Q: The target is a fumarylacetoacetase-like C-terminal domain-containing protein from Bilateria, and the starting design is a 74-residue minibinder.

Target: MWASSDPRIRGPGPDAQCAVPQHRKGPQSQAVHRSSPTLQQVDWEVELAVVIGKKGKHIKATDAMAHVAGFTVAHDVSARDWQMKRNGKQWLLGKTFDTFCPLGPALVTKDSVADPHNLKICCRVNGEVVQSSNTNQMVFKTEELIAWVSQFVTLYPGDVILTGTPPGVGVFRKPPVFLKKGDEVQCEIEELGIIINKVV

Starting design: MRDVIPLSADGSNPLLGRIIEVKGPWPDEDFDPADLERRRPTMAIDPPRRLDPSDPRAARQRRVWAAFRRRFLD

How does the binder sit?

A: Every structure and binding effect here is computed rather than measured. The binder's first strand pairs with the target's backbone at L107 and T109, and its second runs along target V160 to G164. Binder W26 lies in a loop against target residues including I121, M138 and P166. The third strand meets target W148 and F152, and the helix covers a patch around target A69.

Q: Assuming the S12V candidate were built, would it beat the starting design at binding the target?

A: Most likely, yes, by a large predicted margin, and it becomes the running best. In its binder loop, S12 has no lasting contact, and valine only grazes target F100. The binder also shifts: its R2, I5 and N13 settle against target S112, L107 and L103 respectively, while its L16 loses its packing. The benefit may owe more to this reseating than to valine's own contact.

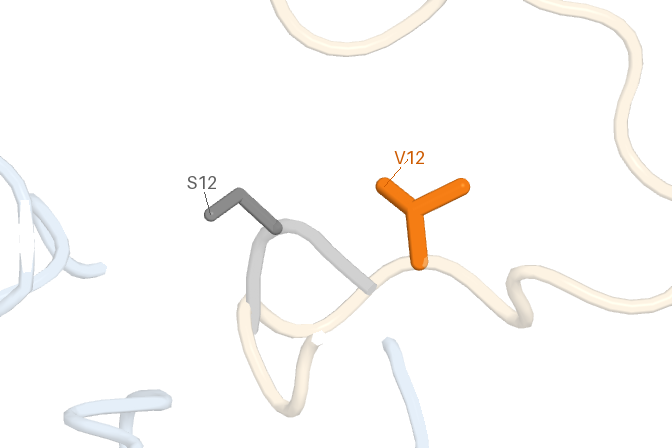
S12V, with the old binder overlaid on the new pose, the old side chain gray and the new orange; target residues, otherwise blue, are too distant to draw. Here and below, any dashes link polar atoms that lie close in one sampled model; some don't hold up in repeat predictions, and the text doesn't count them.

Q: What's P25T likely to do to binding?

A: Likely nothing, so the running best stands. Threonine keeps this loop's backbone hydrogen bond with target V139 and trades proline's packing against target L145 and T163 for a hydrogen bond to the T163 backbone. The exchange seems about even.

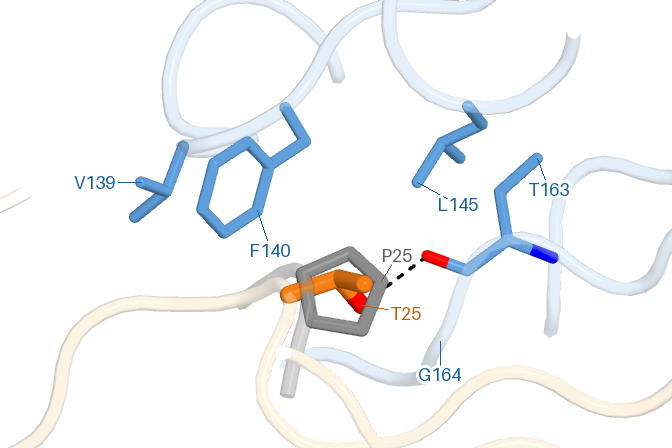
P25T beside target V139, F140, L145, T163 and G164.

Q: Would A44V be considered an affinity-maturing substitution?

A: No, predicted affinity stays flat, and it is not kept. Neither side chain at this third-strand position holds a contact with the target, so the extra hydrophobic surface probably goes unused.

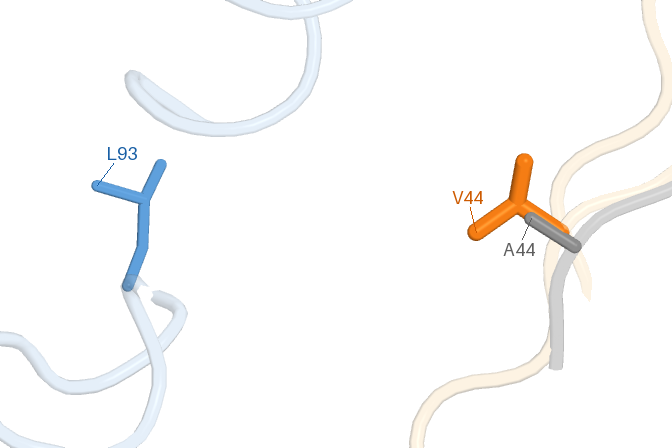
A44V with target L93.

Q: After D46S and F68H, does the binder bind the target more or less avidly?

A: Far less avidly, the predictions suggest, so both are dropped. On the binder's helix, F68 rests against target V51, A69, L107, P157 and G158, whereas the more polar histidine finds no stable contact in that nonpolar patch. On the third strand, D46 brushes target T96, and serine brushes L92 as well. Losing the phenylalanine packing is the likelier cause, though the pair leaves that unproven.

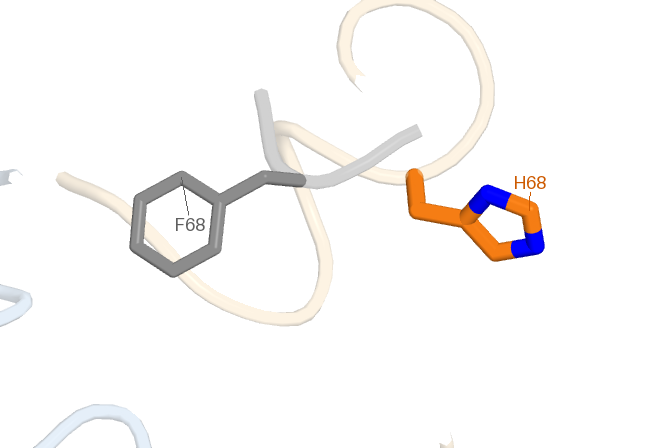
F68H, with the old binder overlaid on the new pose and no target residue near enough to draw.

Q: Would the candidate with A9H and V22Q outcompete the running best for the target?

A: No, it is predicted to lose, and it is set aside. In a binder loop, histidine keeps alanine's contact with target I195 and adds target S4, P7 and a hydrogen bond to the S5 backbone. On the second strand, glutamine keeps valine's backbone pairing but lies against target L145 instead of W148, which binder M43 also leaves. A polar amide on this hydrophobic surface may cost more than the histidine adds.

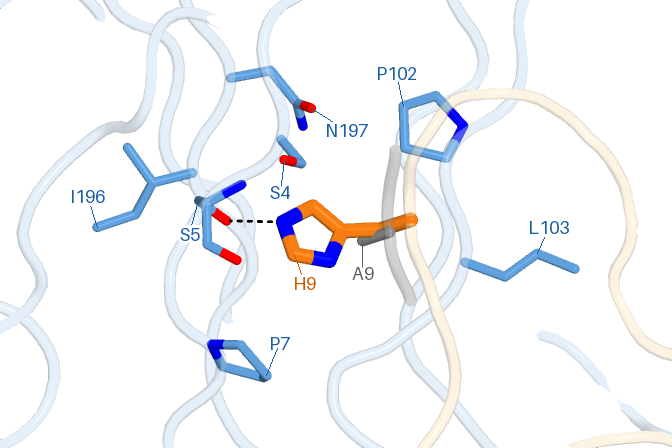
A9H among target S4, S5, P7, P102, L103, I196 and N197.

Q: If R18M and F68L were built in together, would that beat the running best?

A: Probably not; it is predicted to fall far short, and neither is kept. Methionine preserves binder R18's backbone bonds with target D159 and V160, but loses its salt bridge to D159 and its hydrogen bond to the target T154 backbone. Leucine only skims the patch that binder F68 fills. Both the missing charge and the missing ring could matter.

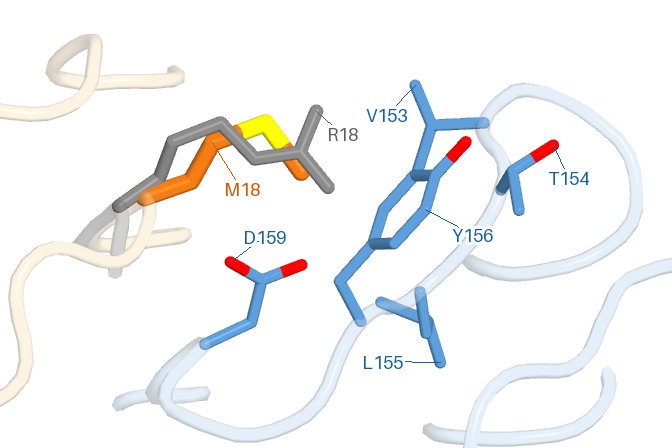
R18M beside target V153, T154, L155, Y156 and D159.

Q: What are I20E and D28V likely to do to binding?

A: Likely diminish it greatly, so the running best stays. Glutamate maintains the second strand's backbone pairing but gives up isoleucine's packing against target V149 and I161. Binder D28 has no regular partner, while valine reaches target P167. Putting a charge in a hydrophobic site plausibly outweighs that addition.

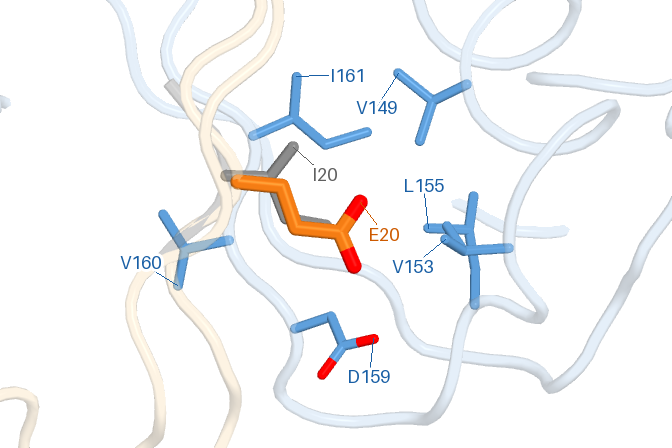
I20E among target V149, V153, L155, D159, V160 and I161.

Q: Would D10G with G24A count as affinity-maturing?

A: No, computed affinity is about level, and neither carries forward. Binder position 10 grazes target Q30 either way. Binder G24 brushes target V139 and F140, while alanine brushes F140, L145, T163 and G164. Next door, binder P25 swaps packing partners and loses its backbone bond with target V139, apparently with no net effect.

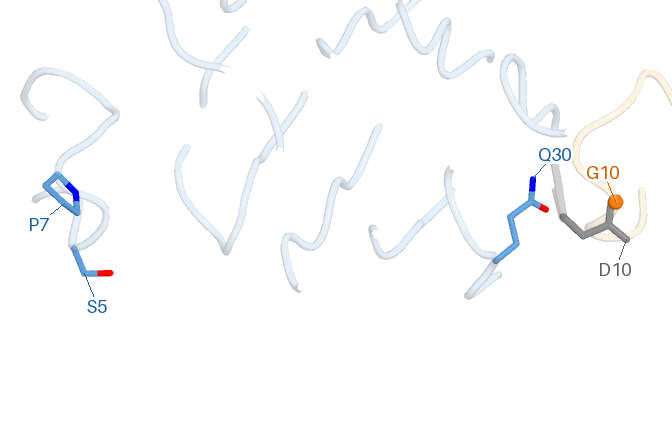
D10G near target S5, P7 and Q30.

Q: After D3L, does the binder hold the target more or less avidly?

A: Less avidly, by prediction, so aspartate stays. On the first strand, binder D3 packs against target T109 and hydrogen-bonds through its backbone to T109 and S112. Leucine loses all this and merely grazes target A106, while binder V4 comes away from target V108. The end of the strand seems to loosen.

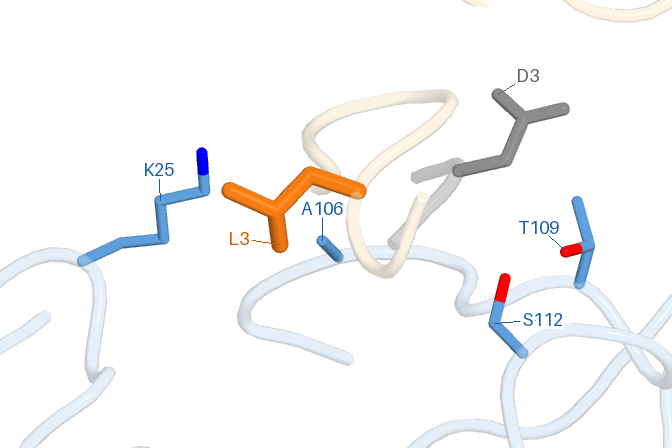
D3L with target K25, A106, T109 and S112.

Q: Would the P25S candidate outcompete the running best?

A: Plausibly not; they are modelled as evenly matched, and proline remains. Serine retains the backbone bond with target V139. In place of packing against target L145 and T163, it leans on F140 and hydrogen-bonds to the F140 and T163 backbones. As with threonine, a small hydroxyl side chain seems a fair exchange for the ring.

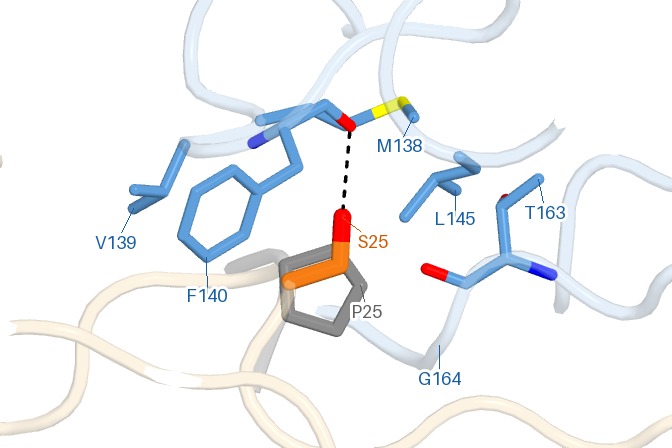
P25S among target M138, V139, F140, L145, T163 and G164.

Q: Assuming a candidate with L16G and R62E were built, would it beat the running best?

A: Most likely, yes; it is predicted to bind better and becomes the running best. Neither the binder's loop position 16 nor its helix position 62 stays in touch with the target, before or after. Elsewhere, binder P14 gains packing against target L103 and binder D46 a hydrogen bond to target T99, while some other packing is lost. The contacts do not clearly explain this result.

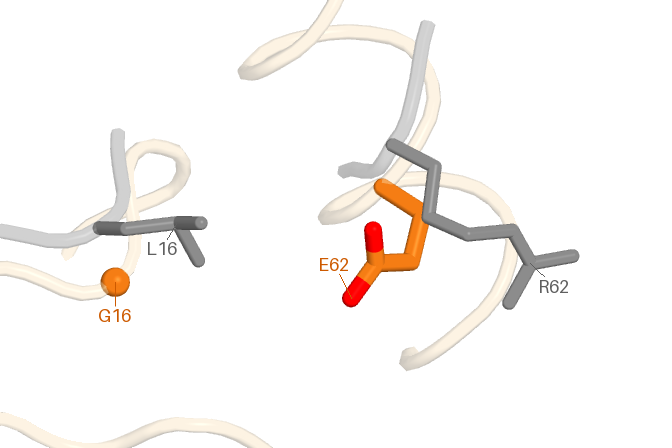
L16G and R62E, with no target residue near enough to draw.

Q: What are R18K and W26F likely to do to binding?

A: Likely nothing overall, and they are not adopted. Lysine reproduces arginine's contacts, including the salt bridge to target D159. Phenylalanine leaves most of tryptophan's broad site around target I121, M138 and P166, lying instead against target E45, R80, T165, V169 and F172. The preserved charge and an alternative seat for the ring may account for the tie.

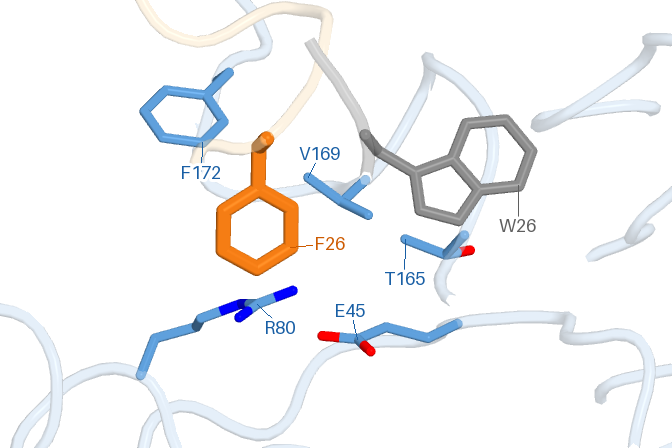
W26F, with the old binder overlaid on the new pose, beside target E45, R80, T165, V169 and F172.

Q: Would I19S with D28E mature affinity?

A: No, the pair erodes predicted affinity and is dropped. On the second strand, binder I19 rests against target L162, whereas serine only brushes V160. Binder D28 lacks a steady contact, and glutamate just reaches target P167 and F172. The hydrogen bond from binder D46 to target T99 also disappears. Lost hydrophobic packing at position 19 is a reasonable suspect.

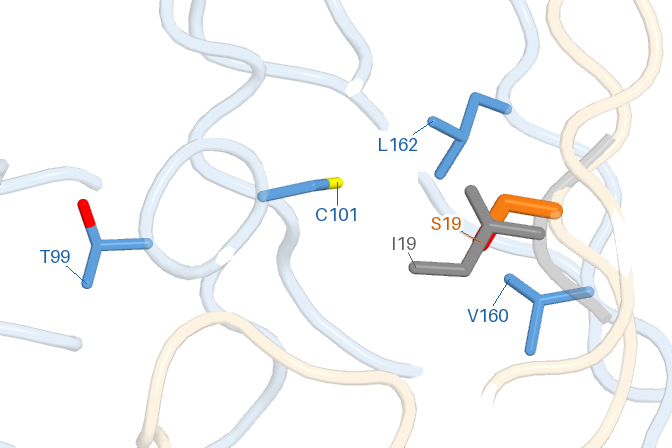
I19S beside target T99, C101, V160 and L162.

Q: After P41L and R49N, does the binder bind more or less avidly?

A: More avidly, the predictions suggest, and this candidate becomes the running best. Binder P41 sits in a loop against target F140 and W148; leucine keeps both and adds L145. Binder R49 lightly touches target D98 and T99, while asparagine has no lasting contact. Binder W26 also gains a hydrogen bond to the target T163 backbone. Fuller coverage of the hydrophobic patch may explain the gain, though neither substitution is tested alone.

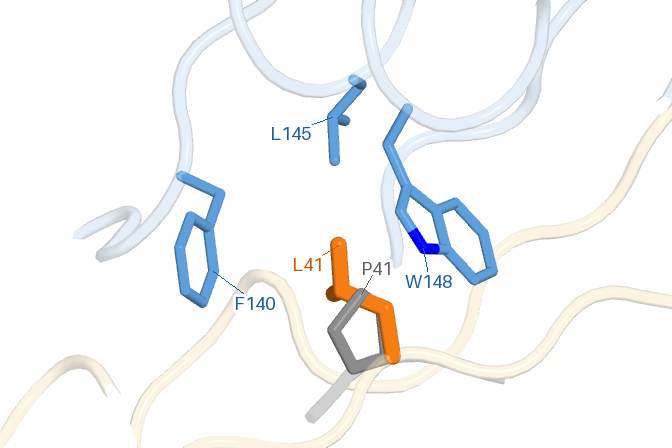
P41L with target F140, L145 and W148.

Q: Would a candidate with L15H and E29F outcompete the running best?

A: No, it is expected to lose by a wide margin. Histidine keeps binder L15's contact with target G158 and adds a hydrogen bond to its backbone. In another binder loop, E29 has no steady partner, while phenylalanine meets target I9, V169 and F172. However, the binder shifts, losing backbone hydrogen bonds from its G11 to target C101 and its R18 to target D159, along with its W65 packing against target P157. The local gains may come at the expense of the overall fit.

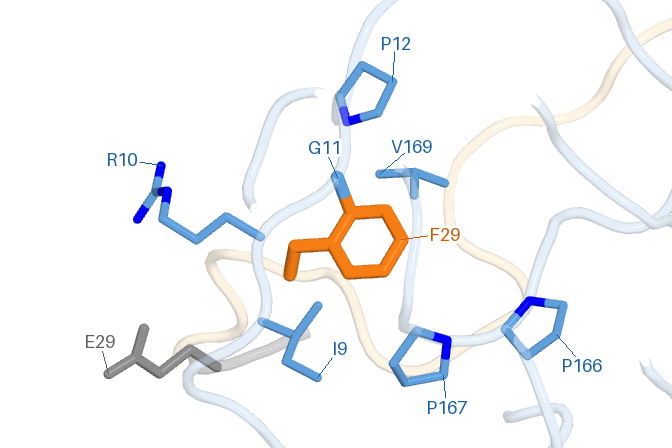
E29F, with the old binder overlaid on the new pose, near target I9, R10, P166, P167 and V169.

Q: Which design comes out best overall?

A: The one carrying S12V, L16G, R62E, P41L and R49N. It is predicted to bind far better than the start, and its interface is modelled with confidence.

Its sequence: MRDVIPLSADGVNPLGGRIIEVKGPWPDEDFDPADLERRRLTMAIDPPNRLDPSDPRAARQERVWAAFRRRFLD

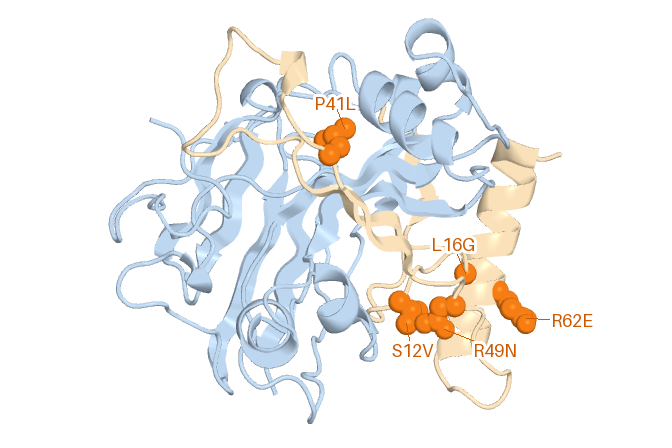
The whole final complex, with the target pale blue, the binder pale orange and the side chains that differ from the start as orange spheres.

Q: What does this target want from a binder?

A: The predictions favor backbone pairing supported by hydrophobic side chains. Binder D3 and I5 pair with target T109 and L107, while nonpolar I19, I20 and V22 line the binder strand along target V160 to L162. They also favor phenylalanine at binder 68 for the patch around target A69, and a positive side chain at binder 18 facing target D159.

Valine at binder 12 is the only gain traced to a single substitution. Leucine at 41 appears to suit target F140, L145 and W148, but shares its credit with R49N, as L16G does with R62E. Binder 25 accepts proline, serine or threonine, and 26 appears to accept tryptophan or phenylalanine.

The predictions argue against leucine at binder 3 and, on evidence from paired substitutions, against polar residues at 19, 20 or 22, histidine or leucine at 68, and loss of the charge at 18. They also disfavor new contacts that come with a disturbed fit elsewhere, as with L15H and E29F together.